Scientist: A phenylalanine sits amid the small and aliphatic side chains of a helical surface on our target, a PE domain-containing protein from Microbacterium.

The target sequence is MSYSVDPPHLLGISERVSRSLDELHEIALSLRRCMDATARALTRAMPAHAAFVEVAGPRVDLAERIVARGRAAVSALQSAVVAYLTADEEMAATVADAGAVIGNPFDPILFGKRRV

The starting minibinder, 67 residues long, is PSDRENAEKGYNIFKGSIDIVDFTIAKMEEVKAKAESGKFSPEQLYQEVEKMGRKIAAALAELEKMA

Predicted structure:
Amino acid sequence: MSYSVDPPHLLGISERVSRSLDELHEIALSLRRCMDATARALTRAMPAHAAFVEVAGPRVDLAERIVARGRAAVSALQSAVVAYLTADEEMAATVADAGAVIGNPFDPILFGKRRV
Amino acid sequence: PSDRENAEKGYNIFKGSIDIVDFTIAKMEEVKAKAESGKFSPEQLYQEVEKMGRKIAAALAELEKMA
């Protein structure tokens, strides 16, 4: 009997998020390949090359960071749910906290106030 | 406490991030094609990169409104 936790539902959500992160990972790899190829195409136009790297680099890095942070959050949620199912009620708070992280954007830089 | 609505919002934002990355790839490919064509001066390519940057920034701003 669960008062504020529904483990099968949380695991279902984590699987959907995990599939979306796998998708994002694949296109983040494509993004980096595209950035590298475009930068090479601009090497004989140095002002354009420099501007391109300045604009594109942070976006490629951001996409990669979103994937990494998202995967860590999903892994933490899944581990907490397994521990809850094999231990006791003290882990219910941990599962709820991990679920809240998934419900809030994984990197505040992308969706909110910047952090340094 | 986690709830279904917060998880659904996070999922929708991830789908938006995928769309932004696809959009960004498309804009970079446009710049690359122009550079490879040989039809654009270095100054024109610089302007194309600046235009690309503005389009990507605008798309990112739209995603932030959804959050």
């Amino acid at each position: 009997m669960s008062y504020s936790v529904d483990p099968p539902h949380l695991l279902g959500i984590s699987e959907r998020v995990s599939r979306s992160l796998d998708e994002l990972h694949e296109i983040a790899l494509s993004l980096r390949r595209c950035m590298d190829a475009t930068a090479r195409a601009l090497t004989r136009a140095m002002p354009a090359h420099a501007a391109f790297v300045e604009v594109a680099g942070p976006r490629v890095d951001l996409a990669e960071r979103i994937v990494a942070r998202g995967r860590a959050a999903v892994s933490a949620l899944q581990s907490a749910v397994v521990a809850y199912l094999t231990a006791d009620e003290e882990m219910a708070a941990t599962v709820a906290d991990a679920g809240a992280v998934i419900g809030n954007p994984f990197d505040p830089i992308l969706f909110g106030k910047r952090r340094v | 406490p986690s709830d279904r609505e917060n998880a659904e919002k996070g999922y929708n934002i991830f789908k938006g991030s995928i769309d932004i990355v696809d959009f960004t790839i498309a804009k970079m490919e446009e710049v690359k094609a122009k550079a490879e064509s040989g039809k654009f001066s270095p100054e024109q390519l610089y302007q194309e990169v600046e235009k690309m940057g503005r389009k990507i920034a605008a798309a990112l701003a739209e995603l932030e409104k959804m959050a």

How do they meet?

Colleague: That residue, target Phe52, touches both binder helices, through Met28 on the first and Val49 and Met52 on the second. All structures and binding changes here are computational predictions, not experimental observations.

Scientist: What do Arg4Thr and Ile25Leu do in the binder's first helix?

Colleague: The predicted effect is strongly positive, and this design becomes the parent sequence, the one subsequent substitutions build on. Thr4 still touches target His9, but the hydrogen bond now comes from binder Glu8. Leu25 adds target Ile27 to its contacts with Ser30 and Leu31. Either substitution could be responsible.

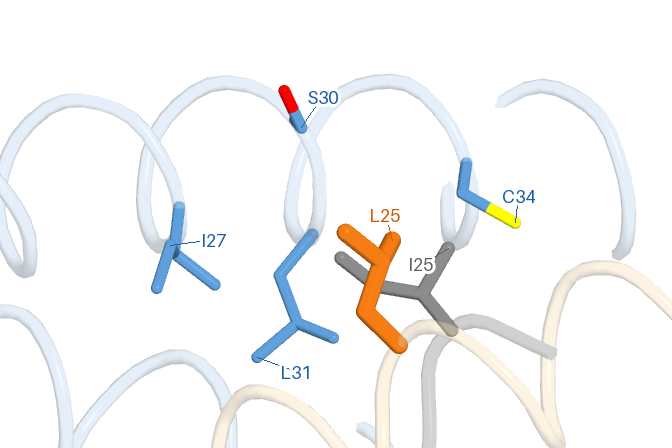
Ile25Leu is shown with the old side chain gray, the new one orange, and target Ile27, Ser30, Leu31 and Cys34 blue. Each close-up shows one of several predicted models, with close polar atoms joined by dashes; the description keeps to bonds found in a majority of the models.

Scientist: And Glu8Gln with Val49Ser?

Colleague: That design ranks far lower. In the parent sequence, Glu8 forms a salt bridge with target Arg16, and Val49 rests against target Ala51 and Phe52. Removing a charge and a nonpolar contact could both hurt, but the variant cannot be placed reliably.

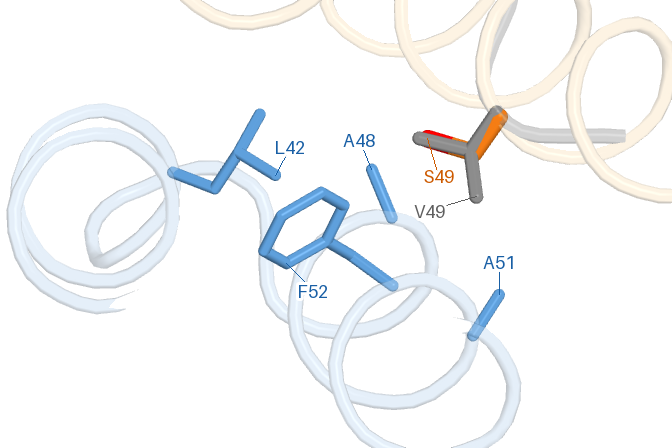
Val49Ser is overlaid on the parent's pose near target Leu42, Ala48, Ala51 and Phe52.

Scientist: What about Phe14Tyr and Asp22Lys?

Colleague: The ranking hardly moves, so the parent sequence stays. Tyr14 keeps target Val17 and Leu21, exchanging Ser20 and Leu24 for Ile66, Gly70 and Pro105. Lys22 gains a salt bridge to target Glu23, with no evident net benefit.

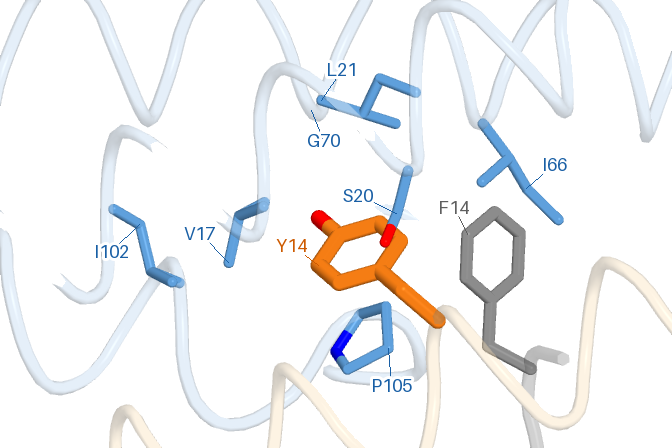
Phe14Tyr appears among target Val17, Leu21, Ile66, Gly70 and Pro105.

Scientist: How do Leu25Ile and Met28His fare?

Colleague: The modelled interaction gets much weaker. Binder Met28 ordinarily nestles among target Leu31, Cys34, Phe52 and Ala56, where a polar ring probably fits poorly. That is an inference, since position 25 also changes and the variant's placement is uncertain.

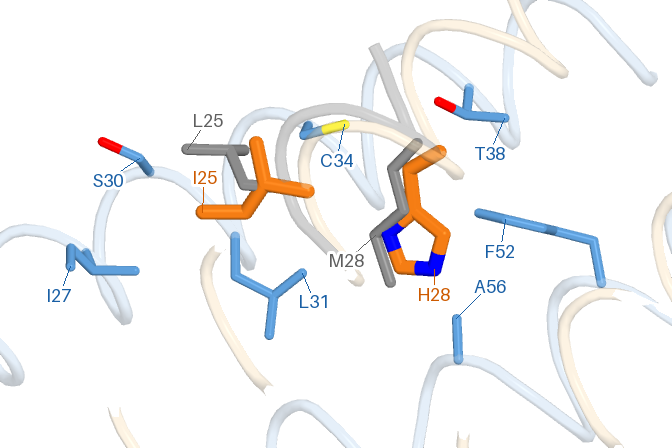
Met28His and Leu25Ile are shown with target Ile27, Leu31, Cys34, Phe52 and Ala56.

Scientist: And Tyr11Phe with Met28Leu?

Colleague: The predicted effect is strongly negative. Phe11 retains target Arg16 and Val17, while Leu28 loses target Leu31 and Ala56 and gains Met35. The binder shifts, and its Glu8 loses the hydrogen bond to target His9. Either leucine's shape or the missing hydroxyl might cause this.

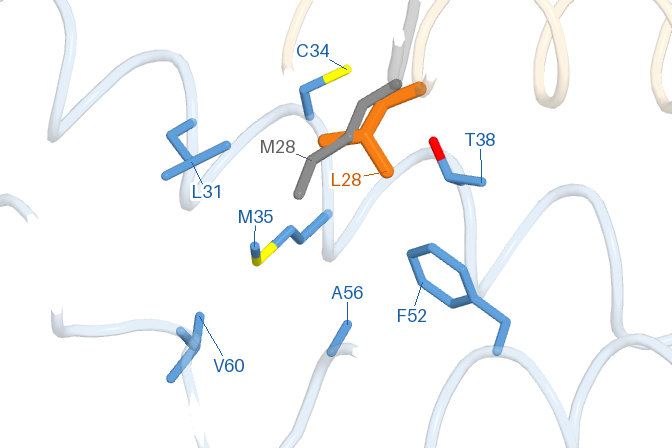
Met28Leu is drawn with target Leu31, Cys34, Met35, Phe52 and Ala56.

Scientist: What happens with Glu36Trp and Tyr46Arg?

Colleague: The design ranks lower and is dropped. Trp36 makes fuller contact with target Ala41, but Arg46, on the second helix, loses target Ala51 while keeping Pro47 and Ala48. That nonpolar patch may prefer a ring to a charge.

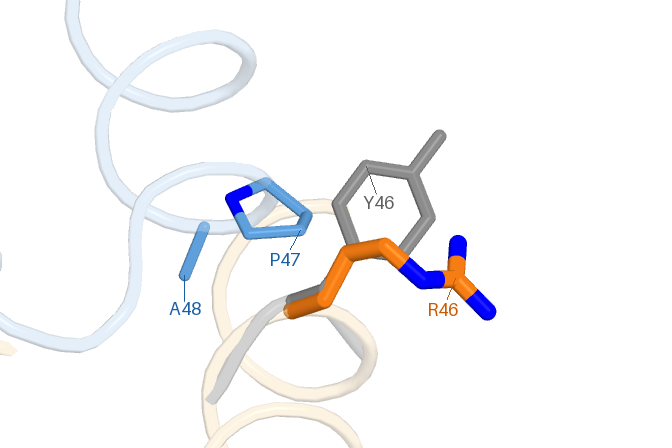
Tyr46Arg appears beside target Pro47 and Ala48, with the old binder overlaid on the new pose.

Scientist: What about Tyr11Glu, Ile20Phe and Leu25Ile?

Colleague: The modelled interaction gets stronger, giving a new parent sequence. Binder Glu11 takes over Glu8's salt bridge to target Arg16. Phe20 grazes target Arg59, and the restored Ile25 adds target Cys34. Binder Ile13 also gains target Pro105 and Phe106. The charge pairing plausibly helps, though its share cannot be separated.

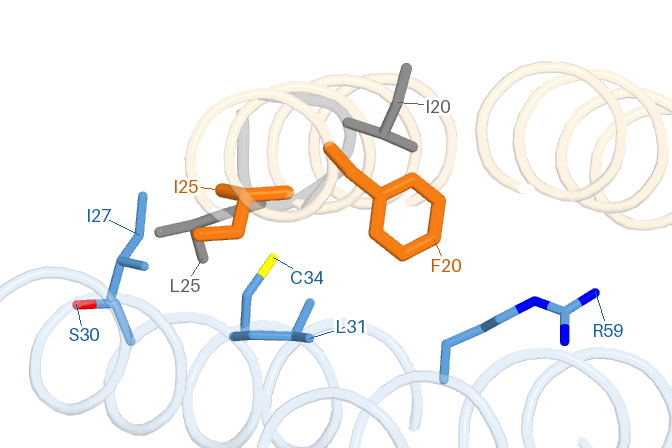
Leu25Ile and Ile20Phe are shown with target Ile27, Ser30, Leu31, Cys34 and Arg59.

Scientist: And Asn6Ser with Ile18Val?

Colleague: The predicted effect is roughly neutral, and neither is kept. Ser6 only brushes target Ala100, which asparagine rests against. Val18 trades target Ser20 for Ile27 while retaining Glu23 and Leu24, so a smaller branched residue seems adequate.

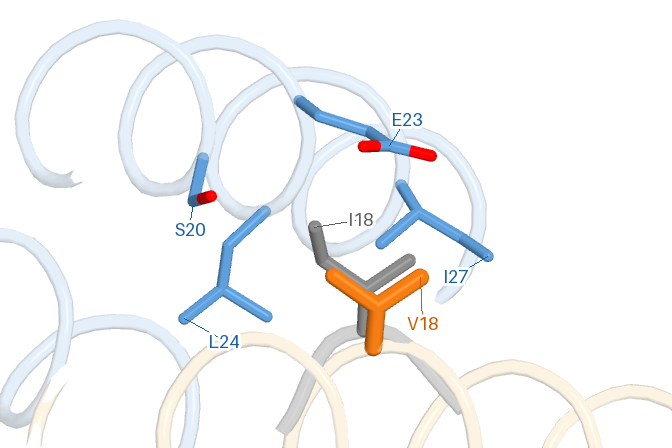
Ile18Val is drawn beside target Ser20, Glu23, Leu24 and Ile27.

Scientist: What do Ser17Leu and Glu64His do?

Colleague: They rank lower. Leu17 reaches target Ile66 as well as Leu24, but His64 gives up glutamate's contact with target Phe106. The binder's N-terminal end also loses target His9 and Ala96, so added bulk at 17 may disturb packing elsewhere.

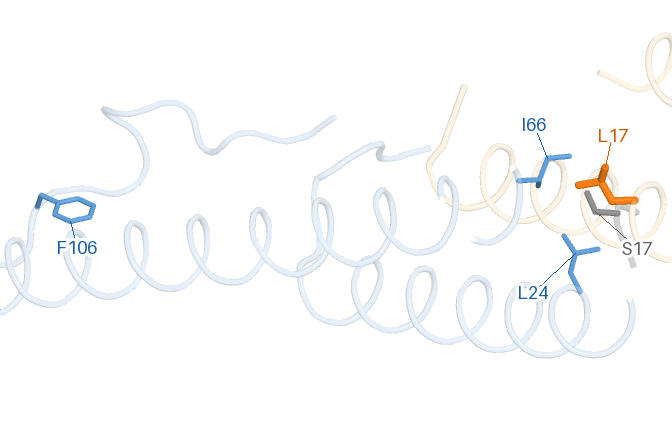
Ser17Leu appears with target Leu24, Ile66 and Phe106.

Scientist: How about Thr4Ser, Ala7Gln and Ala57Tyr?

Colleague: Here the modelled interaction weakens. Binder positions 4 and 7 lose their hold on target His9 and Ile13, respectively, while Tyr57 skims target Arg59 just as alanine does. Glutamine may be too large and polar for the spot against Ile13.

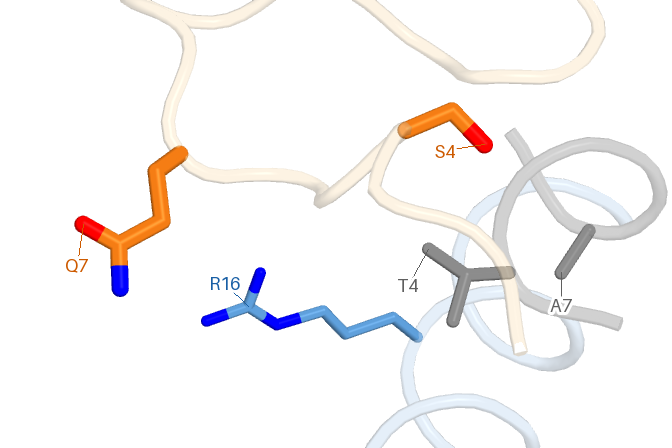
Ala7Gln and Thr4Ser are shown with target Arg16, the old binder superimposed on the new pose.

Scientist: And Asp3Ile with Leu60Gln?

Colleague: The predicted effect is positive, and both enter the parent sequence. Ile3 gives up aspartate's hydrogen bond to target Tyr3 but adds Val95 to Leu10 and Ala96, a nonpolar cluster that should suit it. On the second helix, Gln60 keeps target Leu62 and hydrogen-bonds to Arg59, against which binder Phe20 now settles. Either change could supply the gain.

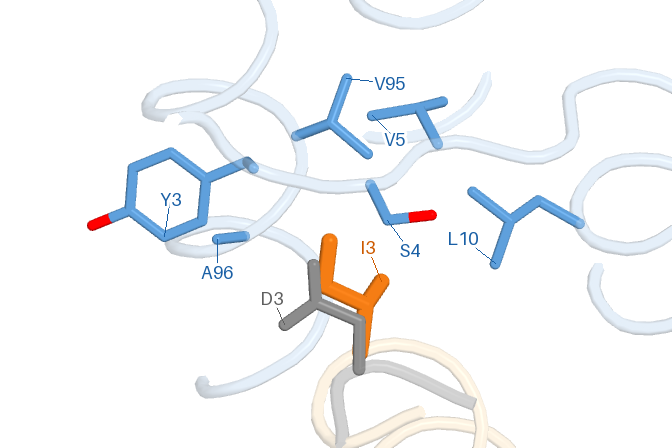
Asp3Ile is drawn among target Tyr3, Val5, Leu10, Val95 and Ala96.

Scientist: What about Phe14Tyr with Lys32Leu?

Colleague: The design ranks about level, leaving the parent sequence in place. Tyr14 keeps the ring's target neighbours except Pro105. Leu32 meets target Ala37 and Thr38 as lysine does, suggesting that this contact needs no charge.

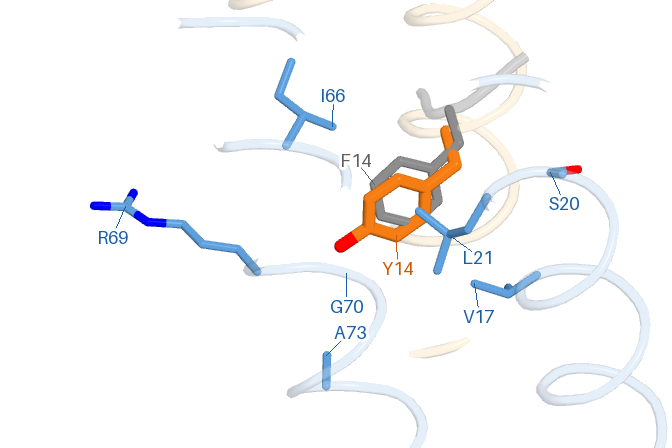
Phe14Tyr is shown near target Val17, Leu21, Ile66 and Gly70.

Scientist: How do Glu8Phe, Glu11Arg and Ile56Gln fare?

Colleague: Their predicted effect is negative. Phe8 adds target Val17, but Arg11 loses steady contact, including the salt bridge to target Arg16, plausibly through repulsion between like charges. Gln56 also loosens the packing against target Arg59, so the cost may be shared.

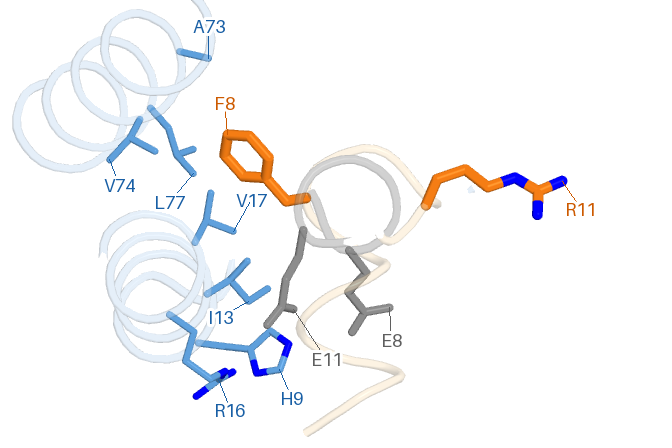
Glu8Phe and Glu11Arg appear with target His9, Ile13, Arg16 and Val17.

Scientist: And Phe14Leu, Met28Ile and Glu36Thr?

Colleague: The modelled interaction is essentially unchanged, and none is carried forward. Leu14 keeps target Val17 and Leu21 but loses Ile66, Gly70 and Pro105. Ile28 touches target Cys34, Thr38 and Phe52, and Thr36 stays peripheral. The contacts don't explain why this design holds up when the Leu28 design does not.

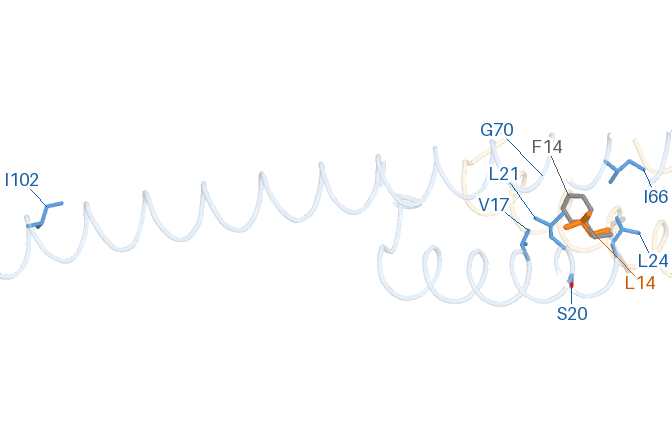
Phe14Leu is drawn with target Val17, Ser20, Leu21, Ile66 and Gly70.

Scientist: What happens with Asn6Ser and Ile56Trp?

Colleague: That pair ranks far lower. Trp56 lies against target Val55 and Ala56 instead of Arg59, and binder Asp22 and Ile25 lose target Ile27. Since Asn6Ser also appears in a neutral design, tryptophan's bulk is the likelier cause.

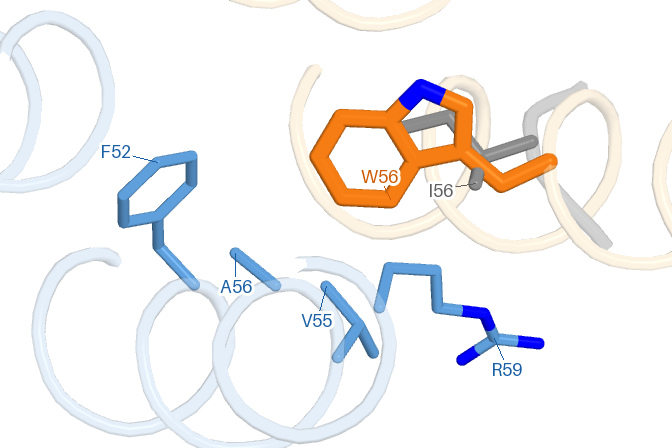
Ile56Trp is shown beside target Phe52, Val55, Ala56 and Arg59.

Scientist: And Phe14Trp with Met52Trp?

Colleague: The modelled interaction becomes much weaker. Binder Trp14 loses target Pro105, while binder Trp52 adds target Ala56 to Phe52 and Val55. Elsewhere, binder Phe20 leaves target Arg59. One or both large rings may keep the helices from seating well.

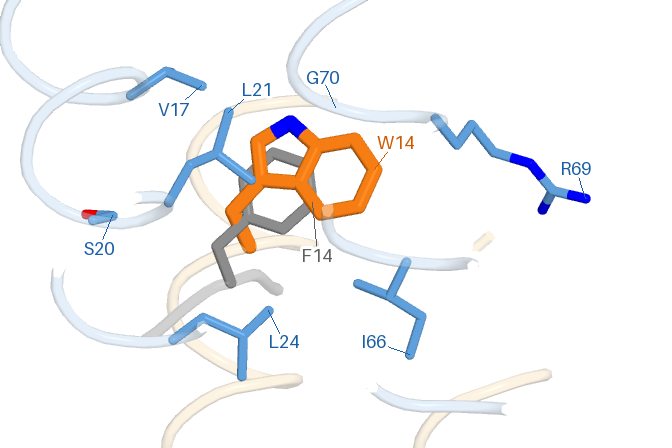
Phe14Trp appears among target Val17, Leu21, Ile66 and Gly70.

Scientist: Which design ranks highest overall?

Colleague: The one carrying Asp3Ile, Arg4Thr, Tyr11Glu, Ile20Phe and Leu60Gln. It ranks far above the start, and its interface is predicted with confidence.

Its sequence is PSITENAEKGENIFKGSIDFVDFTIAKMEEVKAKAESGKFSPEQLYQEVEKMGRKIAAAQAELEKMA

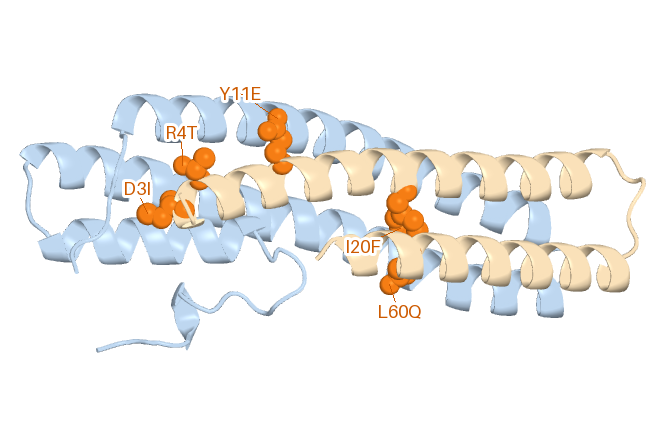
The final complex has the target in pale blue and the binder in pale orange, with side chains that differ from the start as orange spheres.

Scientist: So what does this target want from a binder?

Colleague: The predictions favor a long nonpolar face of moderately sized side chains. Binder Phe14 covers target Val17 and Leu21, with tyrosine or leucine tolerated. Binder Ile18, Val21 and Ile25 follow the target helix from Leu24 to Leu31. Binder Met28, Val49 and Met52 surround target Phe52, with binder Tyr46 on the neighbouring patch.

They also favor a nonpolar residue at binder position 3, an acid at 11 facing target Arg16, and Phe20, Ile56 and a hydrogen-bonding Gln60 around target Arg59. Lower-ranking designs suggest avoiding tryptophan at 14, 52 or 56, arginine at 11 or 46, serine at 49, histidine or leucine at 28, and extra bulk at 7 or 17. Because the substitutions come in groups, each single-position preference remains an inference.